Q: The target is a nuclear transport factor 2 family protein from an unclassified Rhodococcus.

Target sequence: MNNPRAHAASRATARETVERYYELIDNGEVEAIDTFVVEHFSADSFVHRPESLRGGGRLDGLERVRRFSTSAAKHSGGPGAMRIGTVLVDPCADGWNILVELHFRIGDNWSRAMEWWTFHDGKATGIQAFYWDTAAMLAPASANVETV

Starting antibody Fv, with heavy (HC) and light (LC) chains each numbered sequentially: VH: EVQLQQSGPELVQPGASVKISCKTSGYTRKNSFRHWVKQSHGKSLEWIGGIDPKTGKTSYKQSFKDKATLTVDKSSSTAYMELNSLTSEDSAVYYCATTLFEYWGQGTLVTVSA VL: DILLTQSPAILSVSPGERVSFSCRASQSIDESLHWFQQRINGSPRLLIEYADELESGIPSRFSGSGSGTDFTLTINSVESEDIADYYCQQRSPFLRTFGSGTKLEIK

Predicted starting complex, target first:
């Protein structure tokens, strides 16, 4: 049954988990984000990105969420390349929906997304990504080898 | 580019301790974590543990928890591994490696000789 | 703990031949299987991450495949510089495990 203090703490904890996740990516914290995902995501959690993108589709299970998260941190553009805007927190039956306005850099340009997080029993259960401009993200793989 | 330079070979007596260093140049935020790996004579690789040089947080394989101690010196970008109570079974080459094992030190031979 | 079994222990081939290295995990690890090369007197070198992602600077004659429990590293046409030991690795949340290795020899 809902205890107002436990409910408020649960809401704050879920929001803090989301904010910390993006902070770890922005700071390029590859090892820390891997541990963070194990601690804060459910075993059957998922990441779902548009199927049209490279590596897109639904990535099911903690192992694939770990792989996605460490890759995101590894390829981060450095501190300040990813910024959180509006965060909306909405309750559901036994957890939370959190919608995050995300701004991130692709090369010299800024892009944005809405990312929908779900929480259940104090753990993140999923992230779904909705990009403003998917066409901008379909750059050729050779163009994305900019690490040279 | 990231480079890891390890301290030189050690010849030590049973029961002694040894401290191995791993100095990093070309460090980035993404390659900062330091893993330690043991390779016994002609054998496979065995992960010992790792340390985050920013926070000093360590992680150990259970079998090495009482054998190895990992530390860092942030000012010199150097990670250390101390092995205590040495026996002949600790004779090995010891490597340090970065976060995703993408860069490795040259290895440090430790020989425990009675 | 997850055990990685590599077979065979030794592969002996002629230059230009295609060779394959096997790694089997004791339980499913999805695609989280990574391959390393170690030349005599050298340090390990990362070849492949996540079963099939070739590291930058690794020759294209190397490739990887597999998912779940069965994984394969392939050298399309063996060259003399490929003489080495080859190890697979898995990365569970708080433990990294290496396979026993396969030695590649050139006839």
């Amino acid at each position: 049954m809902n205890n107002p203090r436990a409910h408020a703490a649960s809401r704050a904890t879920a929001r803090e988990t989301v904010e910390r996740y993006y902070e770890l990516i922005d700071n390029g914290e590859v090892e820390a984000i891997d541990t963070f995902v194990v601690e804060h995501f459910s075993a059957d959690s998922f990441v779902h990105r548009p199927e049209s993108l490279r590596g897109g589709g639904r990535l099911d299970g903690l192992e694939r969420v770990r792989r996605f998260s460490t890759s995101a941190a590894k390829h981060s553009g450095g501190p300040g390349a990813m910024r959180i805007g509006t965060v909306l927190v909405d309750p559901c039956a036994d957890g939370w929906n959190i919608l995050v306005e995300l701004h991130f850099r692709i090369g010299d340009n800024w892009s944005r997304a809405m990312e929908w997080w779900t929480f259940h029993d104090g753990k993140a259960t999923g992230i779904q990504a909705f990009y403003w401009d998917t066409a901008a993200m379909l750059a050729p793989a050779s163009a994305n080898v900019e690490t040279v | 580019e990231v480079q890891l330079q390890q301290s030189g070979p050690e010849l030590v007596q049973p029961g002694a301790s040894v401290k191995i260093s791993c100095k990093t140049s070309g460090y980035t935020r993404k390659n900062s974590f330091r893993h330690w790996v043991k390779q016994s004579h002609g054998k496979s690789l065995e992960w010992i543990g790792g340390i985050d040089p920013k926070t000093g947080k360590t992680s150990y394989k259970q079998s090495f928890k009482d054998k190895a101690t990992l530390t860092v010196d942030k000012s010199s970008s150097t990670a250390y591994m101390e092995l205590n109570s040495l026996t002949s079974e600790d004779s090995a080459v010891y490597y340090c490696a970065t976060t995703l094992f993408e860069y490795w030190g040259q290895g440090t031979l430790v020989t425990v000789s009675a | 703990d997850i055990l990685l079994t590599q077979s065979p222990a030794i592969l002996s081939v002629s230059p230009g031949e295609r060779v394959s290295f096997s790694c089997r995990a004791s339980q499913s690890i999805d695609e989280s299987l990574h391959w390393f090369q170690q030349r005599i007197n050298g340090s390990p070198r990362l070849l492949i991450e996540y079963a099939d992602e070739l590291e930058s600077g690794i020759p294209s004659r190397f490739s990887g495949s597999g998912s779940g429990t069965d994984f394969t590293l392939t050298i399309n046409s063996v060259e003399s510089e490929d003489i080495a030991d080859y190890y697979c690795q898995q990365r569970s949340p708080f433990l990294r495990t290496f396979g026993s290795g396969t030695k590649l020899e050139i006839k």

A: All structures and effects on binding here are computed, and none has been tested by experiment.

Q: The first step makes HC R29F and F33Y. In CDR-H1, Arg29 hydrogen-bonds to the backbone of target Asn27 and lies against it and Pro79, while Phe33 rests on target Glu31. What happens?

A: The variant is expected to be a much weaker binder, and the starting design remains the working design. No reliable pose emerges, so neither change can be singled out.

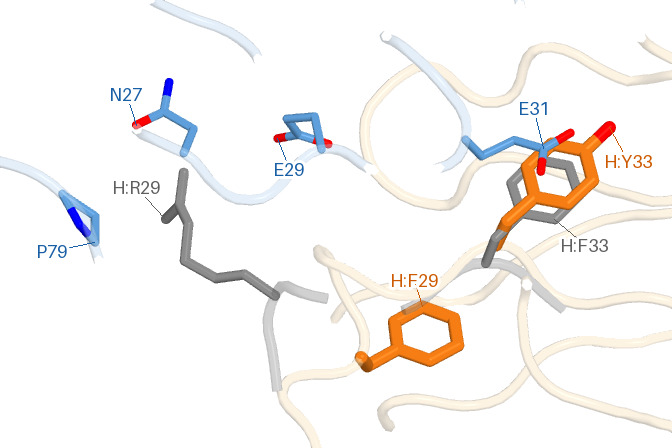
HC R29F and F33Y laid onto the earlier pose near target Asn27, Glu29, Glu31 and Pro79, with old side chains gray, new ones orange and target residues blue. In every panel, a dashed line is a polar contact in that particular model; the description keeps to bonds found in a majority of the models.

Q: What about HC F33Y with L100I? Phe33 touches target Glu31, and Leu100 in CDR-H3 meets target Val30 and Lys74.

A: This pair is computed to be unfavorable and is dropped. Its placement is uncertain, though an added hydroxyl or a shifted branch could each disturb a close fit.

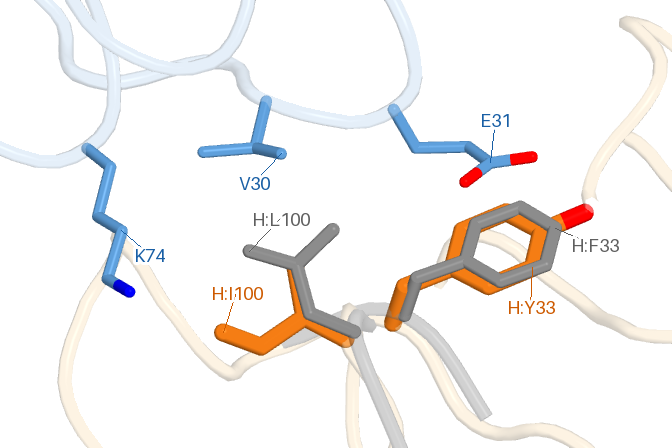
HC L100I and F33Y with target Val30, Glu31 and Lys74.

Q: HC E102A changes a CDR-H3 glutamate that has no steady contact with the target. How does it fare?

A: It is expected to give a stronger binder and becomes the working design. Ala102 makes no steady contact either, but HC His35 and the backbone of HC Leu100 gain hydrogen bonds to target Glu31, while HC Lys30 leaves target Gly28. Removing a negative charge may help the loop settle against this acidic patch.

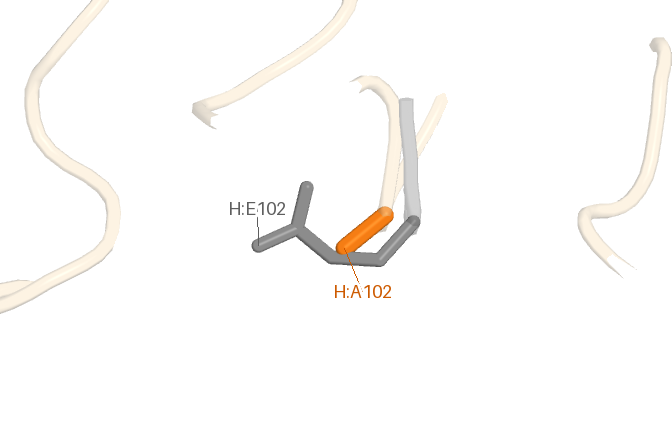
HC E102A, with no target residue close enough to draw.

Q: Next come HC F33K and LC E53L. Phe33 starts out against target Glu31, and Glu53 in CDR-L2 forms a salt bridge with target Arg67.

A: The result is computed to be strongly unfavorable, and both are discarded. There is no dependable pose to inspect. Leucine cannot make that salt bridge and lysine lacks the ring's flat surface, so either could contribute.

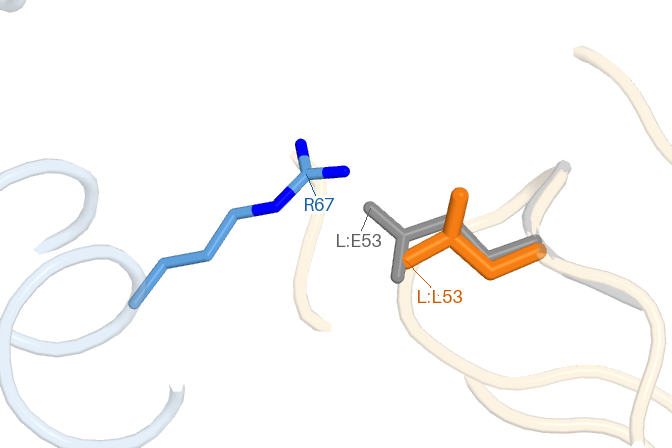
LC E53L laid onto the earlier pose beside target Arg67.

Q: And HC F33R with LC P93E? Phe33 is the ring by target Glu31, and Pro93 in CDR-L3 sits against target Val38 and Arg66.

A: A much weaker binder is expected, so the working design stands. The complex is too uncertain to show new contacts. Opposite charges lie near both sites, but pairing with them may not repay the loss of an aromatic ring and a loop-stiffening proline.

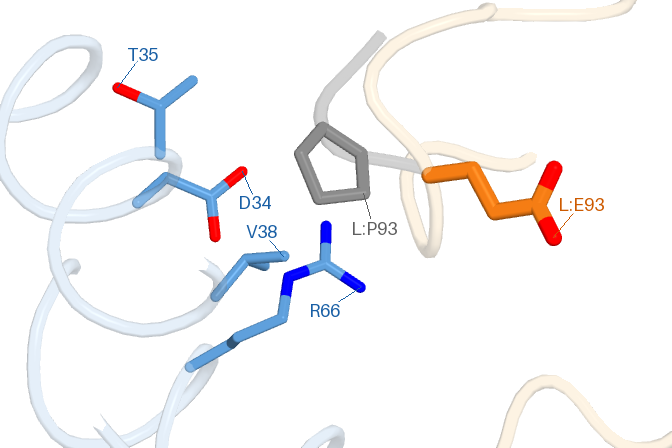
LC P93E laid onto the earlier pose near target Asp34, Thr35, Val38 and Arg66.

Q: LC E49D and S92W go in together. Framework Glu49 has a salt bridge to target Lys74, and Ser92 in CDR-L3 only grazes target Arg66.

A: They are computed to be highly unfavorable and are not kept. No clear binding arrangement appears. Tryptophan may be too bulky for the serine's place, though this step does not separate the changes.

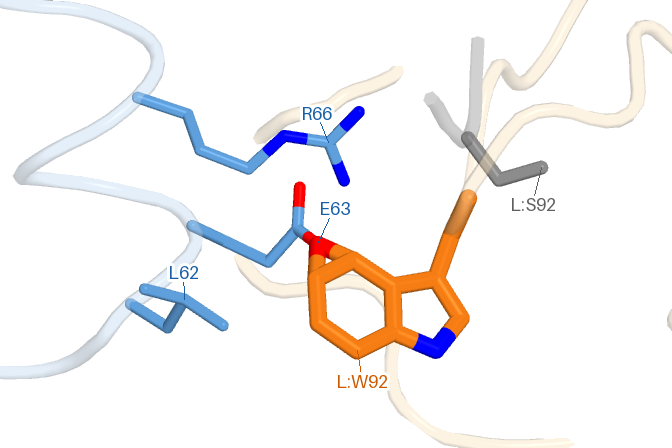
LC S92W with target Leu62, Glu63 and Arg66.

Q: What of HC F33T with LC R91K? Phe33 neighbors target Glu31, and Arg91 in CDR-L3 hydrogen-bonds through its backbone to target Arg66.

A: This variant is expected to bind far more weakly and is set aside. Its pose is unresolved. Lysine keeps both the charge and the backbone, and every variant replacing Phe33 has lost ground, which suggests the ring matters. It is never replaced alone, however.

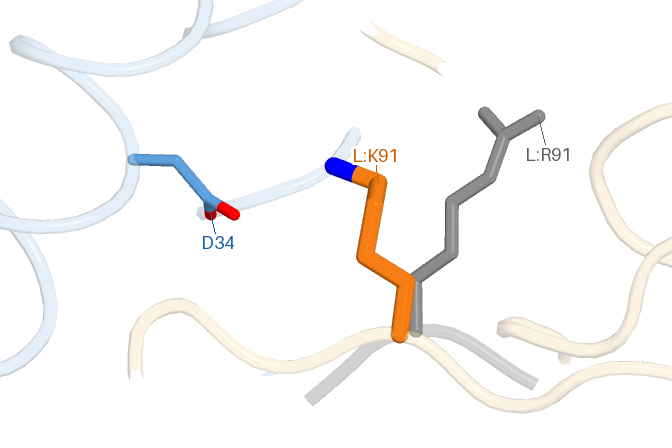
LC R91K near target Asp34.

Q: Suppose LC E53D is paired with P93I. Glu53 bridges to target Arg67, and Pro93 contacts target Val38 and Arg66.

A: The computed effect is very unfavorable, and neither is carried forward from this step. No trustworthy pose is found. Aspartate preserves the charge, whereas isoleucine adds bulk and frees the backbone, making the proline's loss the likelier cause.

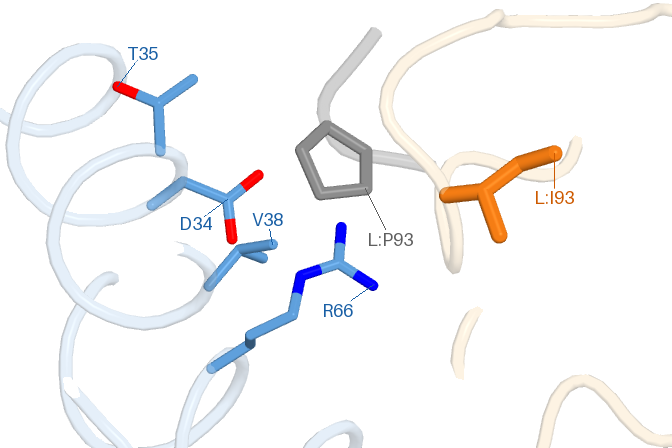
LC P93I laid onto the earlier pose near target Asp34, Thr35, Val38 and Arg66.

Q: HC T99H is a single change in CDR-H3, where Thr99 nestles against target Val30 and Glu31. What follows?

A: It is expected to make a much weaker binder and is rejected. His99 only brushes Glu31, and HC Lys30 loses its hydrogen bonds to the backbone of target Lys74 and Ser76. HC Leu100 gains contact with Glu31 and LC Asp52 a salt bridge to target Arg67, apparently without compensating. The ring probably fits poorly where the compact threonine sits.

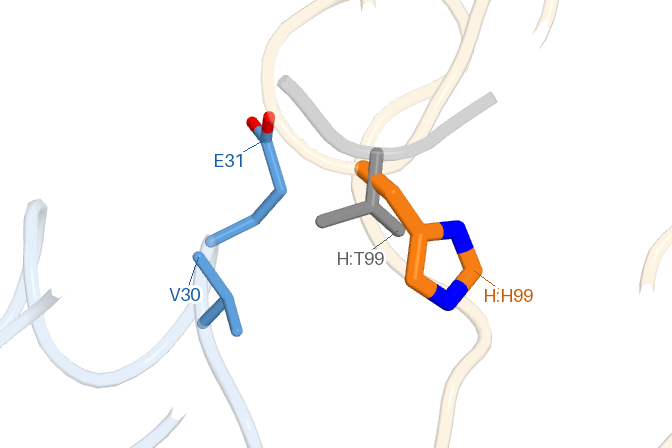
HC T99H with target Val30 and Glu31.

Q: Now take HC R29F with LC F94Y. In the working design, Arg29 lies against target Gly78 and Pro79, and Phe94 in CDR-L3 lightly touches target Thr35 and Val38.

A: The pair is computed to be favorable, and both join the working design. The pose shifts: Tyr94 settles against Val38, while Phe29 has no steady target contact. HC Ser32 gains a hydrogen bond to target Glu31 and HC Phe33 meets Thr35. Meanwhile HC Lys30 lets go of target Lys74 and Ser76, and HC Lys54 nears the like-charged target Arg20. The new seating may explain the gain, but neither change can claim it alone.

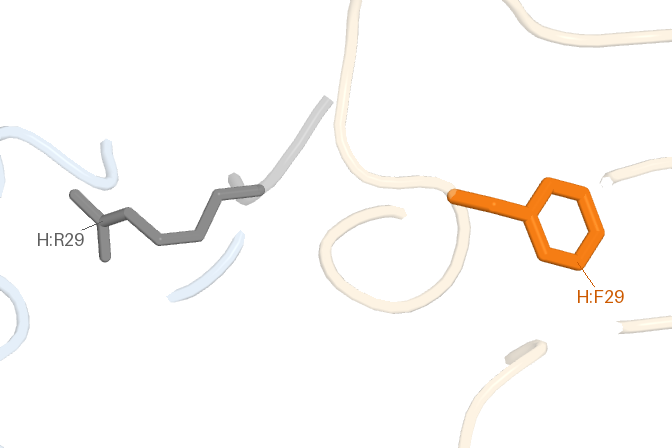
HC R29F with the old binder laid onto the new pose and no target residue close enough to draw.

Q: LC E31Q removes the charge from a CDR-L1 residue that forms a salt bridge with target Arg64. What is the effect?

A: Predicted binding is about the same, and Glu31 stays. Gln31 hydrogen-bonds to target Arg67 instead, so one polar contact seems to substitute for the other.

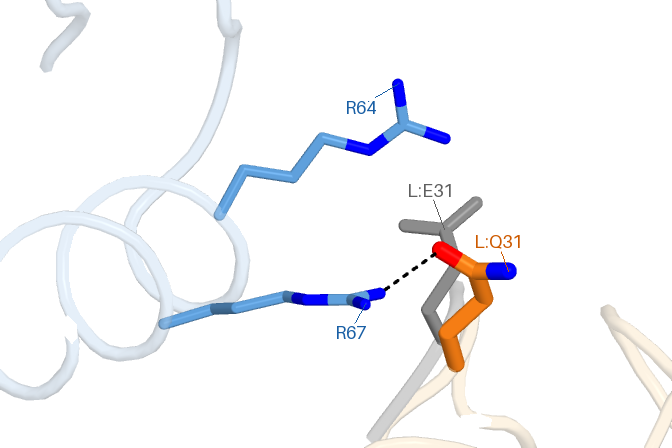
LC E31Q with target Arg64 and Arg67.

Q: And LC D52E, in CDR-L2, where Asp52 pairs with target Arg67?

A: It is computed to be roughly neutral, so Asp52 is retained. Glu52 makes the same salt bridge, suggesting that the flexible arginine accommodates either length.

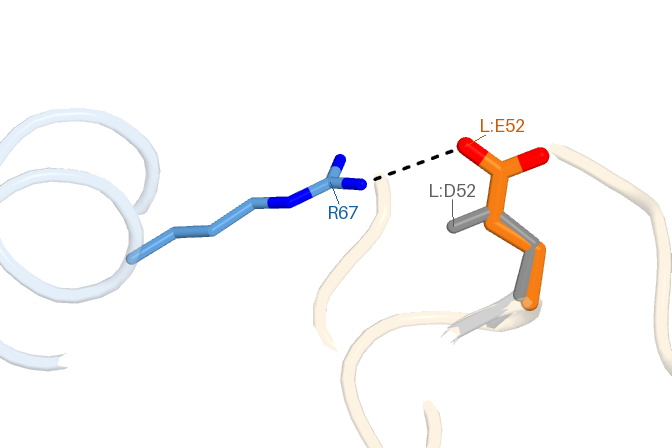
LC D52E with target Arg67.

Q: How about HC L100R? Leu100 now lies against target Val30, Glu31 and Asp34, with a backbone hydrogen bond to Glu31.

A: Expect a far weaker binder; the leucine stays. The variant has no well-defined pose. Despite the nearby acids, this site probably needs a snug nonpolar side chain, and arginine could also be repelled by target Lys74.

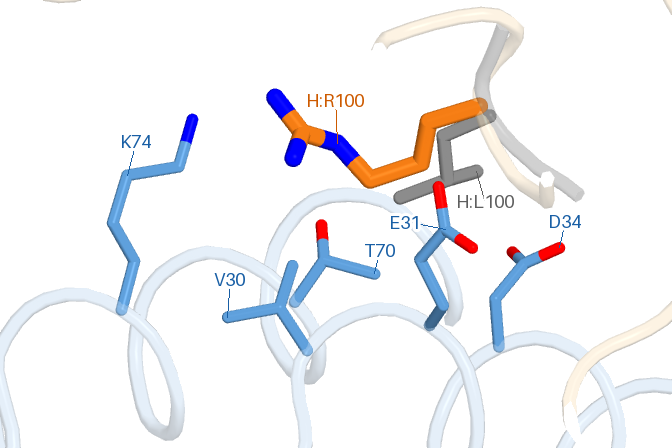
HC L100R laid onto the earlier pose near target Val30, Glu31, Asp34, Thr70 and Lys74.

Q: Another step combines LC S32K and Y50G. Ser32 in CDR-L1 touches and hydrogen-bonds to target Glu63, and Tyr50 in CDR-L2 leans on target Arg67.

A: Together they are computed to be strongly unfavorable and are dropped. The binder's position is left unclear. Glycine removes the ring against Arg67, and lysine brings a long, positive side chain to an arginine-rich helix, so either may hurt.

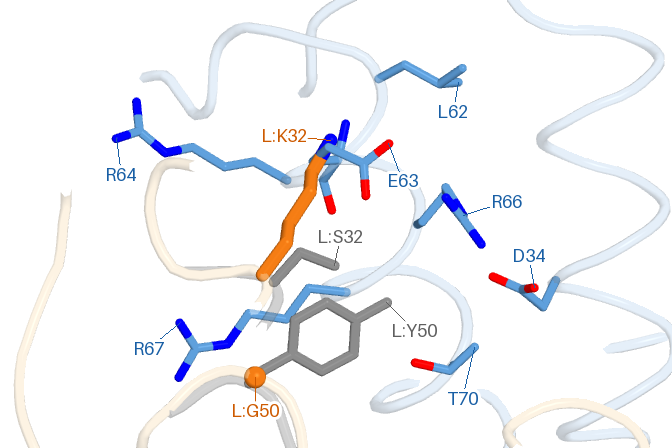
LC Y50G and S32K laid onto the earlier pose near target Asp34, Leu62, Glu63, Arg64, Arg66, Arg67 and Thr70.

Q: What about LC E49D with E53D? Glu49 has a salt bridge to target Lys74, and Glu53 lies along target Arg67 and forms one with it.

A: This variant is expected to be a stronger binder and becomes the working design. Asp53 keeps its salt bridge, while Asp49 has no steady target contact. LC Tyr50 gains a backbone hydrogen bond to Arg67, though LC Arg91 comes near the like-charged target Arg66. The shorter acids may let CDR-L2 sit closer. Their success together also casts suspicion on their earlier partners, S92W and P93I.

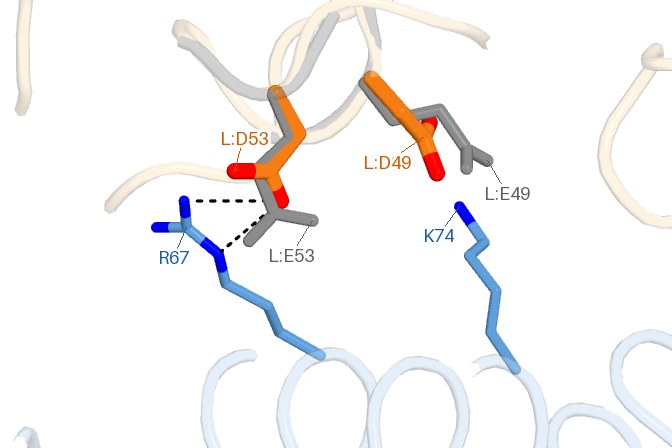
LC E53D and E49D with target Arg67 and Lys74.

Q: Consider HC F101W with LC P93I. Phe101 in CDR-H3 just reaches target Glu31, and Pro93 skims target Val38, Leu62, Glu63 and Arg66.

A: A much weaker binder is expected, and neither is adopted. No credible pose results. Every variant lacking Pro93 has fared badly, perhaps because proline shapes the loop, but the larger tryptophan could also be responsible.

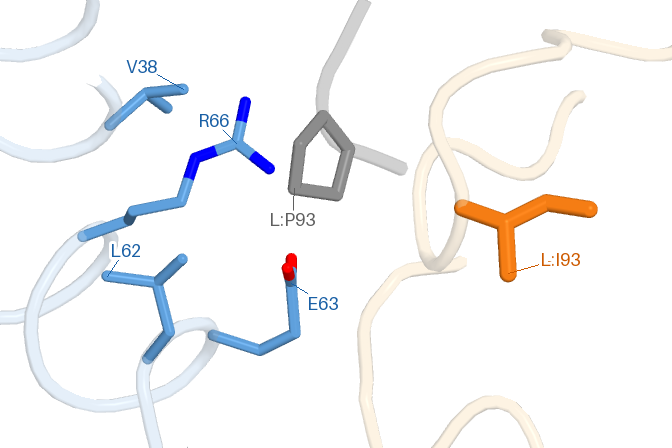
LC P93I laid onto the earlier pose near target Val38, Leu62, Glu63 and Arg66.

Q: What do HC N31D and LC S32N do? Asn31 in CDR-H1 hydrogen-bonds to target Glu29 and rests on target Ala32, with a hydrogen bond between their backbones. Ser32 touches and hydrogen-bonds to target Glu63.

A: They are computed to be unfavorable, leaving the working design as it is. Asn32 still bonds to Glu63, but Asp31 puts a negative charge beside Glu29. Around target Glu31, HC Phe33 and His35 gain contacts while HC Thr98 and Thr99 lose some. Repulsion from Glu29 is a plausible cause, though it is not isolated.

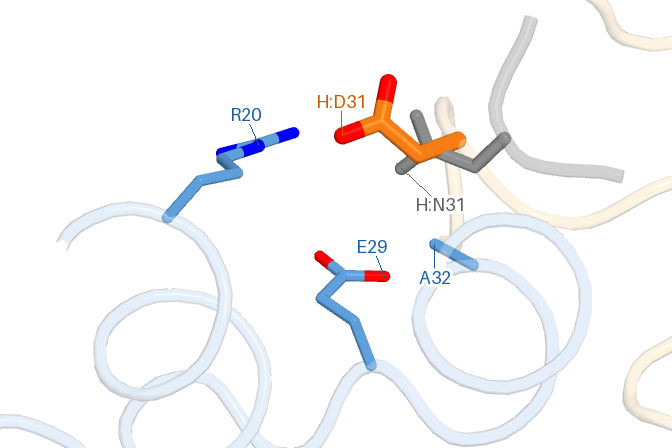
HC N31D with target Arg20, Glu29 and Ala32.

Q: Which design is best overall?

A: The one carrying HC R29F and E102A with LC E49D, E53D and F94Y. It is expected to be a much stronger binder than the start, and its interface is predicted with confidence.

Its sequence is: VH: EVQLQQSGPELVQPGASVKISCKTSGYTFKNSFRHWVKQSHGKSLEWIGGIDPKTGKTSYKQSFKDKATLTVDKSSSTAYMELNSLTSEDSAVYYCATTLFAYWGQGTLVTVSA VL: DILLTQSPAILSVSPGERVSFSCRASQSIDESLHWFQQRINGSPRLLIDYADDLESGIPSRFSGSGSGTDFTLTINSVESEDIADYYCQQRSPYLRTFGSGTKLEIK

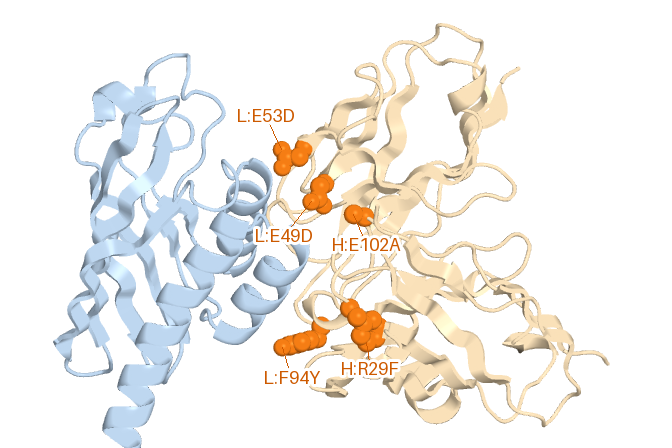
The whole final complex, with the target pale blue, the binder pale orange and side chains that differ from the start as orange spheres.

Q: What does this target want from a binder?

A: The predictions favor uncharged, close-fitting HC residues around target Glu29, Val30, Glu31, Ala32 and Asp34. Asn31, Ser32 and Thr98 supply hydrogen bonds, Tyr27 adds packing, and compact Thr99 and nonpolar Leu100 provide both packing and backbone bonds to Glu31. Alanine is preferred to glutamate at HC position 102. Aromatic HC Phe33 and LC Tyr94 cover target Thr35 and Val38.

On the LC side, they favor acids facing the target's basic residues: Asp30 and Glu31 for Arg64, Asp52 and Asp53 for Arg67, and Glu55 for Lys74. Glutamine serves about as well at LC position 31, as does glutamate at 52. Small, polar LC Ser32 suits target Glu63, and LC Tyr50 gives target Arg67 a ring to lie against.

The predictions argue against histidine at HC position 99 and arginine at 100. With less certainty, since the changes come in pairs, they also discourage replacing HC Phe33, LC Tyr50 or LC Pro93, adding bulk at LC Ser92, or placing an acid beside target Glu29.